Side-chain swaps in a minibinder against phosphoglycerate mutase

The target was phosphoglycerate mutase from Pseudomonadota.

Target sequence: MRLYLVRHPVTLAYTDVCYGSADVPVSEDEREACLAKLLANTGLPVGLPLYSSPLSRCADFARRLAESWGVAPPQLDARLREMDFGQWEQREWARIPRSEVDAWVADLIGYRPGRGENVLEMAHRVLSFRDEIAAQGRDACVVCHAGTIRLLLAAQGRASVEEAALAAARSTLRIGHGELFVLPLSR

Starting binder sequence: MSEFEKWLEENKERIKEVVEKVEKTGNPDLNFYLEFALSAIENGEEELAKEALEKVEKKLEEIEKGELDEEKLSEVVSKLFINHIAVNWG

Predicted complex (target, then binder):
Amino acid sequence: MRLYLVRHPVTLAYTDVCYGSADVPVSEDEREACLAKLLANTGLPVGLPLYSSPLSRCADFARRLAESWGVAPPQLDARLREMDFGQWEQREWARIPRSEVDAWVADLIGYRPGRGENVLEMAHRVLSFRDEIAAQGRDACVVCHAGTIRLLLAAQGRASVEEAALAAARSTLRIGHGELFVLPLSR
Amino acid sequence: MSEFEKWLEENKERIKEVVEKVEKTGNPDLNFYLEFALSAIENGEEELAKEALEKVEKKLEEIEKGELDEEKLSEVVSKLFINHIAVNWG
Repeated sequence: MRLYLVRHPVTLAYTDVCYGSADVPVSEDEREACLAKLLANTGLPVGLPLYSSPLSRCADFARRLAESWGVAPPQLDARLREMDFGQWEQREWARIPRSEVDAWVADLIGYRPGRGENVLEMAHRVLSFRDEIAAQGRDACVVCHAGTIRLLLAAQGRASVEEAALAAARSTLRIGHGELFVLPLSR
Repeated sequence: MSEFEKWLEENKERIKEVVEKVEKTGNPDLNFYLEFALSAIENGEEELAKEALEKVEKKLEEIEKGELDEEKLSEVVSKLFINHIAVNWG
């Protein structure tokens, strides 16, 4: 079976600011432009079961996709949310103290930026969702975030959540807004 | 075969040598930078991979000459990481 992973459209948030789990909006124009490009992508089967992060940048986009396919609204799942960056959220990336960045570099999967989540905790919830969907044995489409997609892809071929978390934390993979990734899952 | 795939084939012994040298240093910041470069290679990020590999090689030369500024390397790694997070995890 396969998961079809899509990152939400570009948001109205300032690009130099950390938002993480904060609920930032996408303009109607950007959402609809992103949707048109996704609907034209022949790599995405029409009418798949649809799951989404509950954050509005994902959920609003996923609802529009479901409407365009003529299927039921997306199932919202909190395990698909972006990483909670705690007190880093709404700060400029450039203003985050170097000592906090160094602490994260020294403990990639255990450090909690802004006293939020760490990568290992996020990996556990994201991969719990993956395992639940894999047990259903049917293809699905998932609208979520860069961190979520990164973890799902990094877990490919790895049995350990810890190894997947570490691989995700080190991954330089570019994940574009509205970009489609196809993840094969074993049954 | 892509131009990047040709570059990788042409440079595989160079890359292997860099990996071995970094391992011998035992330097955690340099190892982090190398892992960043290897991830860029794995993900087909051609410009990032080439730039990162060159920077690791320059730091290896500085170590061999006894000239490495460890605080500067630590600062570079911190900036590299936070920029990576901002682009790829937010």

All structures and binding effects described here were inferred by computation, not observed.

1. The first trial applied S39D and W89E to the starting design, the initial reference. Ser39, in the binder's second helix, had hydrogen-bonded to target Arg170 and Thr172, while Trp89, in its closing loop, lay among target Met83, Val119, Met122, Leu151 and their neighbours. After these swaps, the binder was predicted to hold on far more loosely than the reference. Asp39 still bonded to Thr172, but Glu89 left the largely nonpolar pocket and approached the like-charged target Glu82, probably the greater cost.

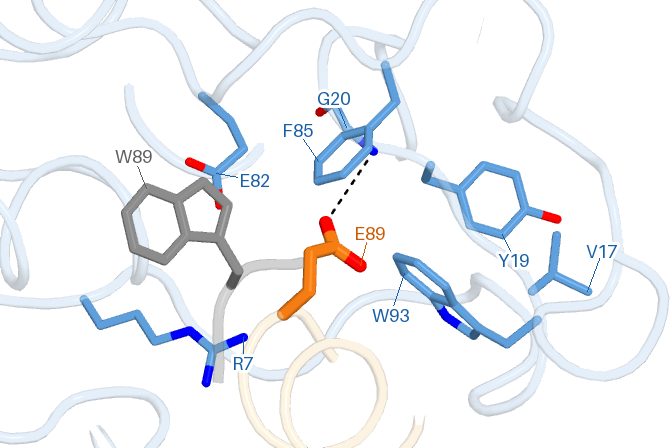
W89E near target Glu82, Phe85 and Trp93, with the old side chain gray, the new one orange and target residues blue. Each close-up shows one of several predicted models, with close polar atoms joined by dashes; a bond that most other predictions lack is treated as absent in the text.

2. E45N and N83E came next. Binder loop residue Glu45 had formed a salt bridge with target Arg174; Asn83 had no steady partner. The modeled complex suggested that the pair loosened binding. Neither new residue held a contact, so the short Asn45 may have given up an interaction without reaching a replacement.

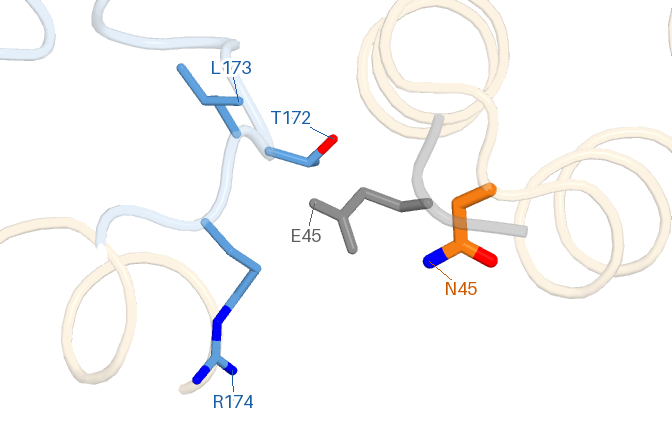
E45N beside target Thr172, Leu173 and Arg174.

3. This trial combined F32S, S39D, E75D and A86P. Binder Phe32 had rested on target Val105 and Leu108, Ser39 had bonded to Arg170 and Thr172, Glu75 had grazed Arg98, and Ala86 had met Trp93. With these swaps, predicted affinity fell sharply. No reliable bound arrangement emerged. Losing an aromatic ring and putting proline in a helix were both plausible causes.

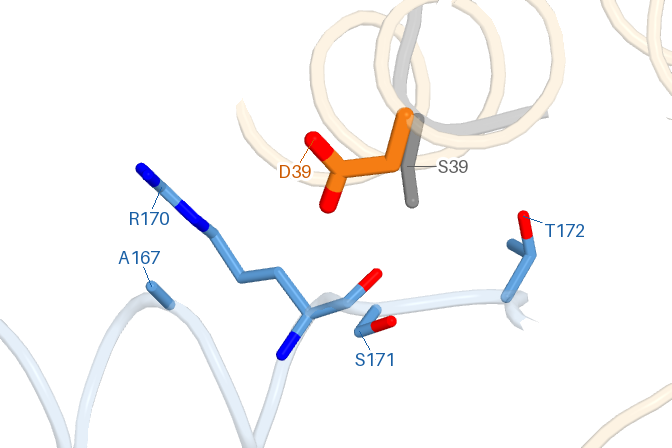
S39D, laid onto the reference's pose, near target Arg170, Ser171 and Thr172.

4. S78W and N88F enlarged two residues in the binder's fourth helix. Ser78 had touched target Arg98 and hydrogen-bonded to Asp102, and Asn88 had bonded through its backbone to target Arg150. With both swaps, the binder likely ranked below the reference. Trp78 lay against target Arg98 and Val101, and Phe88 against Arg174, but both hydrogen bonds vanished, as did binder Glu71's salt bridge to Arg98. The added bulk apparently did not repay those polar losses.

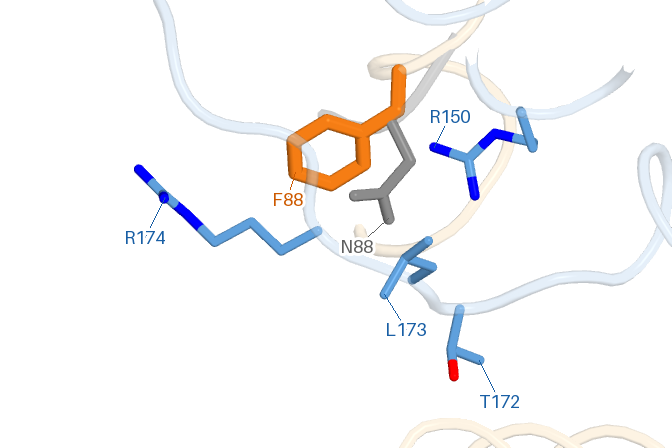
N88F near target Arg150 and Arg174.

5. D29F and G90Q altered binder Asp29, which had no lasting contact, and the terminal Gly90, which brushed target Arg7 and Glu82. After the swaps, the binder was expected to grip more tightly than the reference. Phe29 covered target Asp102 and Val105. Gln90 bonded through its backbone to target Arg7 and Glu82, reached the backbones of Val17 and Tyr19, and leaned on Tyr19 and Trp93. Either newly engaged site could have supplied the gain, and this design became the reference.

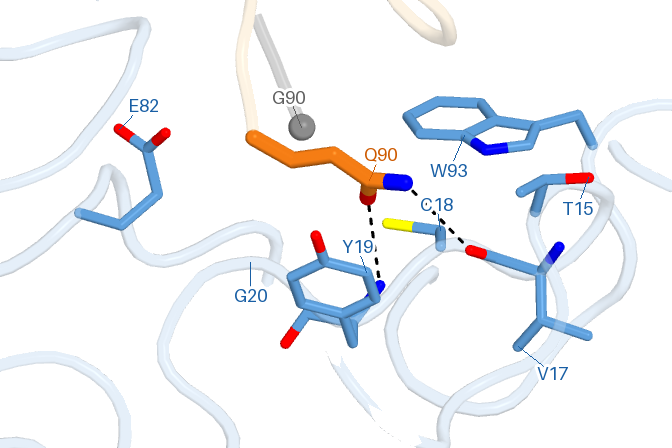
G90Q among target Val17, Tyr19, Glu82 and Trp93.

6. I85V and V87K lay in the binder's fourth helix, where Ile85 had nestled against target Phe85, Trp93 and Trp104, and Val87 had skimmed Arg7. The model suggested essentially unchanged binding, and the reference stayed. Val85 kept all three aromatic partners, so a smaller branched residue seemed sufficient. Lys87 gained a backbone bond to target Arg7, while binder Glu35 lost its salt bridge to target Arg170.

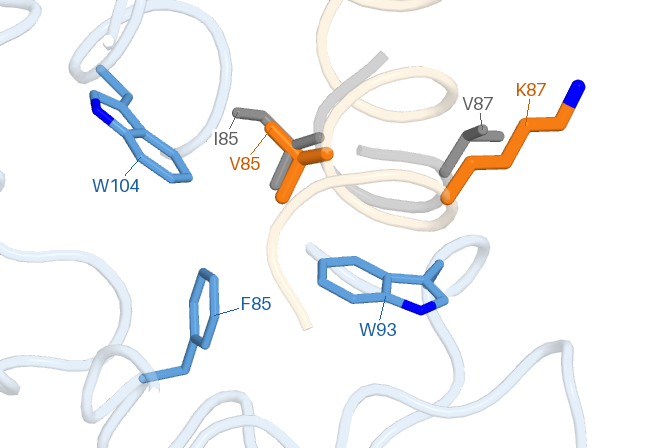
I85V and V87K, with target Phe85, Trp93 and Trp104.

7. P28D and F81Y replaced binder Pro28, at the fringe of target Val105 and Ala106, and Phe81, seated on target Trp104, Val105 and Leu108. With this pair, computed affinity fell. Asp28 found no partner, whereas Tyr81 kept the packing and added a bond to the backbone of target Ala169. These contacts did not readily explain the decline, although burying a hydroxyl may have carried a cost.

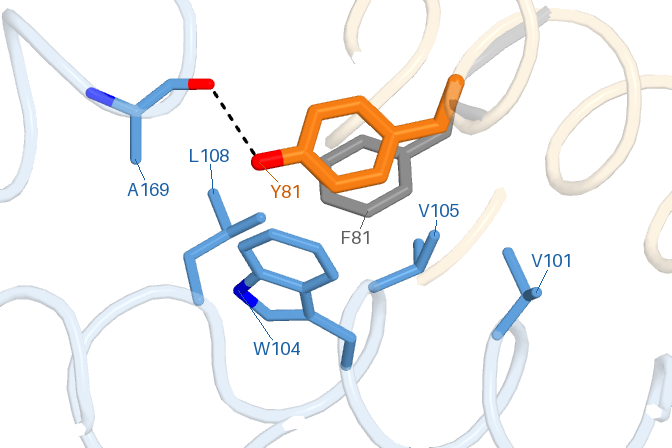
F81Y beside target Trp104, Val105, Leu108 and Ala169.

8. E45Q was paired with V87K. Binder Glu45 still bridged to target Arg174, and Val87 only grazed Arg7. With these swaps, the binder was predicted to rank above the reference, and both were carried forward. Gln45 exchanged the salt bridge for packing and hydrogen bonds with target Thr172, while Lys87 made no steady contact. Glutamine, longer than the asparagine of trial 2, probably helped by reaching this new partner, though its effect was not isolated.

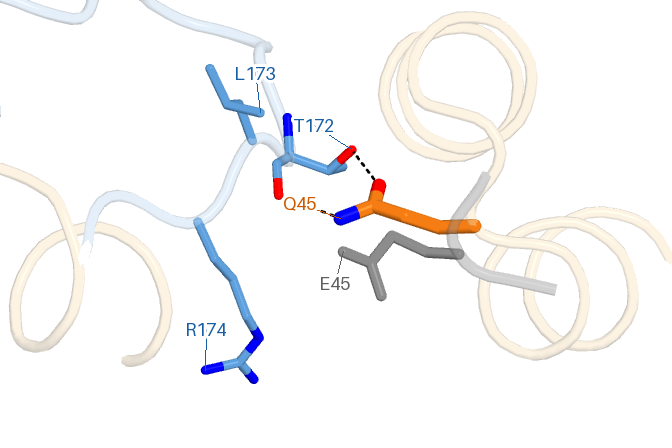
E45Q beside target Thr172, Leu173 and Arg174.

9. A40L and E42M changed the binder's second helix. Ala40 had bonded through its backbone to target Thr172, and Glu42 had formed a salt bridge with target Arg158. After the swaps, the modeled binder held on more loosely than the reference. Met42 touched nothing steadily. Leu40 pressed on Thr172, but the bonds to it from binder positions 40 and 45 disappeared, suggesting crowding in addition to the lost charge pair.

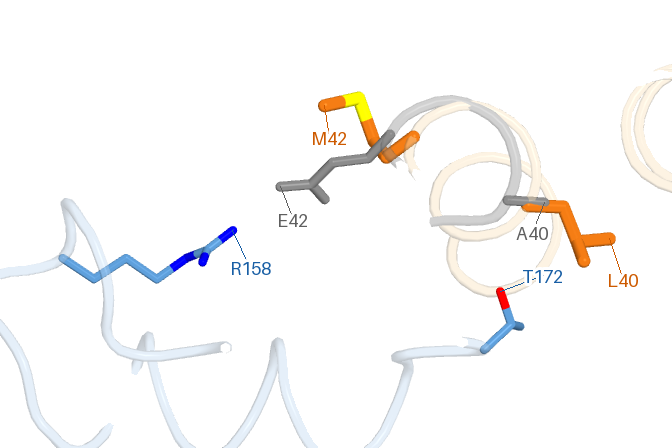
A40L and E42M, with target Arg158 and Thr172.

10. S74T and F81V replaced binder Ser74, hydrogen-bonded to target Arg98, and Phe81, on target Trp104, Val105 and Leu108. The modeled complex suggested that they weakened binding. Thr74 touched target Arg98 and Asp102 without that bond, and Val81 gained Val101 but no longer reached Leu108. Valine probably covered this nonpolar patch less well than phenylalanine.

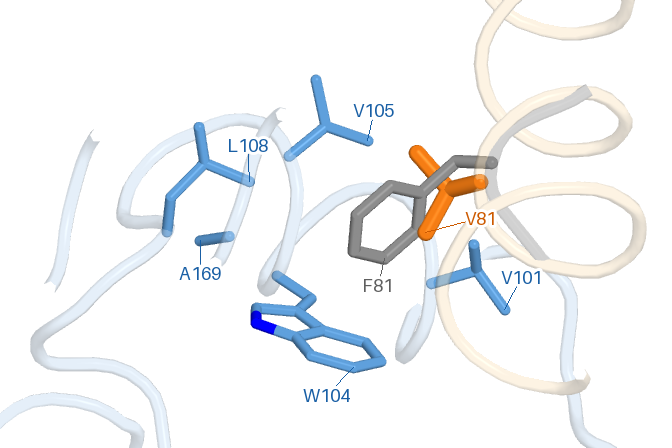
F81V near target Val101, Trp104, Val105 and Leu108.

11. N31D, E35Q, N43H and S74A came together. Binder Asn31 had lacked a partner, Glu35 had bridged to target Arg170, Asn43 had bonded to Thr172 and touched Leu173, and Ser74 had bonded to Arg98. With these swaps, predicted affinity rose, making this the reference. Asp31 took over the salt bridge while Gln35 stayed against Arg170. His43 kept only Leu173, and Ala74 made just glancing contact. The relocated negative charge may have suited Arg170 better, but no single swap could be credited.

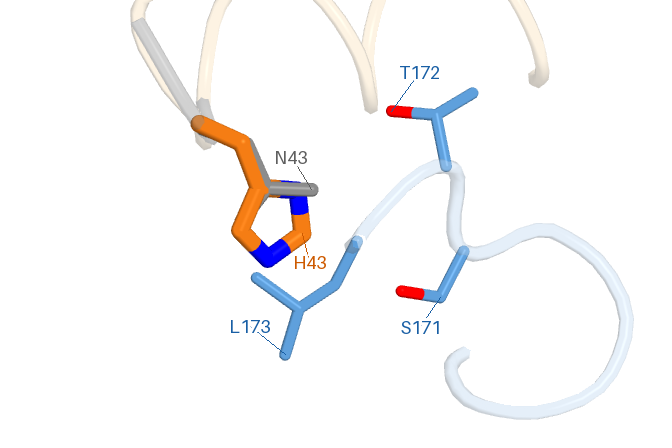
N43H beside target Ser171, Thr172 and Leu173.

12. This trial joined F29Y, E42K, A86Y and Q90M. Binder Phe29 had covered target Asp102 and Val105, Glu42 had paired with Arg158, Ala86 had touched Trp93, and Gln90 had bonded to Arg7, Val17, Tyr19 and Glu82. With these swaps, the binder likely ranked far below the reference. Tyr29 added a bond to the backbone of target Asp102, and Tyr86 reached Thr15. However, Lys42 faced the like-charged Arg158, and Met90, though well packed, kept only the Arg7 bond. Repulsion and lost hydrogen bonds probably outweighed the additions.

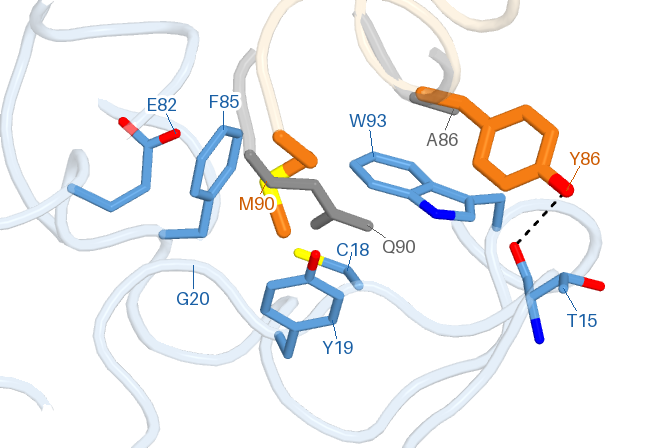
Q90M and A86Y near target Thr15, Tyr19, Glu82 and Trp93.

13. S39I and A74L replaced binder Ser39, which touched target Ser171 and hydrogen-bonded to Thr172, and Ala74, lightly against target Arg98 and Asp102. After the swaps, the binder was predicted to hold on much more loosely than the reference. Ile39 merely rested on Thr172 and Leu74 on Asp102, while binder Pro28, Phe29 and Phe32 each lost a contact. Bulky nonpolar groups at these polar sites may have displaced the second helix.

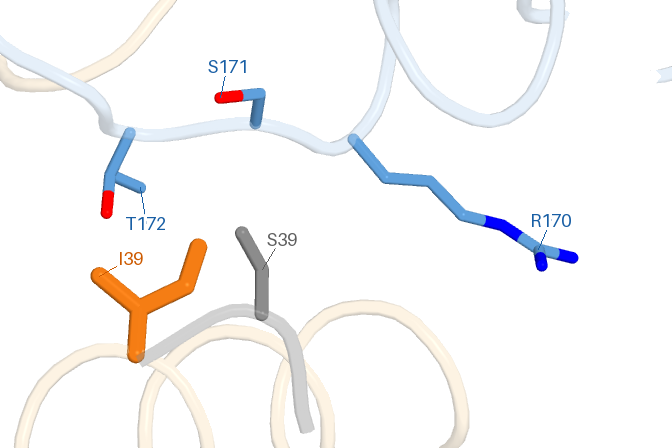
S39I beside target Arg170, Ser171 and Thr172.

14. I85V returned with N88E. Binder Ile85 had contacted target Phe85, Trp93 and Trp104, and Asn88 had engaged target Arg150. The model suggested no real change in binding, so neither swap was kept. Val85 again retained its partners. Glu88 added a salt bridge to Arg150, contact with target Arg174 and a bond to the Ile175 backbone, gains perhaps offset by the cost of stripping water from a charge.

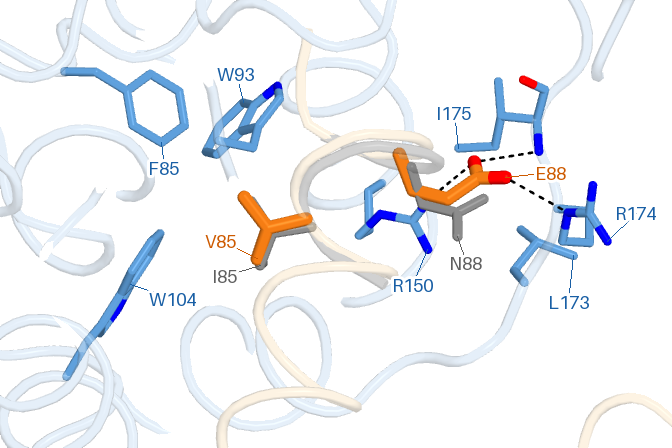
N88E and I85V, with target Phe85, Trp93, Trp104, Arg150, Arg174 and Ile175.

15. L34A and I82L changed binder Leu34, which had no steady partner, and Ile82, which lay on target Trp88, Trp93 and Val101. With these swaps, computed affinity stayed about where it was, and the reference stood. Ala34 likewise made no contact, and Leu82 lost only Trp88, suggesting some tolerance of side-chain shape there.

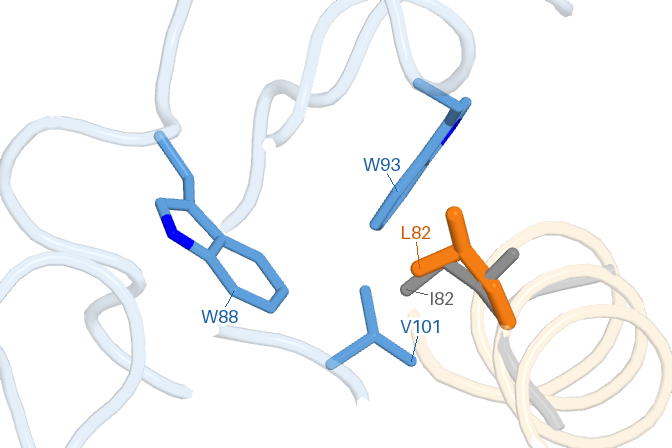
I82L beside target Trp88, Trp93 and Val101.

The best design was the reference from trial 11, carrying D29F, N31D, E35Q, N43H, E45Q, S74A, V87K and G90Q. It was predicted to bind far better than the starting design, with a confidently modeled interface.

Final binder sequence: MSEFEKWLEENKERIKEVVEKVEKTGNPFLDFYLQFALSAIEHGQEELAKEALEKVEKKLEEIEKGELDEEKLAEVVSKLFINHIAKNWQ

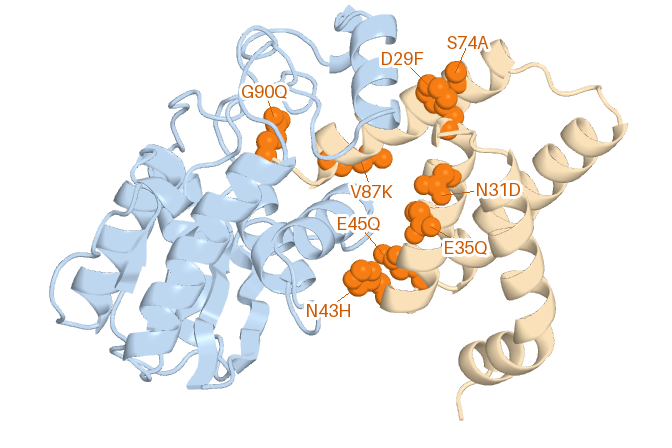
The final complex, with the target pale blue, the binder pale orange and side chains that differ from the start as orange spheres.

The predictions favored a nonpolar core on the binder: Trp89 in the pocket lined by target Met83, Met122 and Leu151, phenylalanines at 29, 32 and 81 around target Val105, and branched aliphatic residues at 82 and 85 against target Trp93. Around this core, they favored small Ser39 and Ala40 with Gln45 at target Thr172, acidic Asp31 and Glu42 facing target Arg170 and Arg158, and Gln90 bonding to the target backbone near Tyr19. Although swaps were always tested in groups, the results argued against like charges near target Glu82 or Arg158, bulk beside Thr172, and trading hydrogen bonds for packing alone.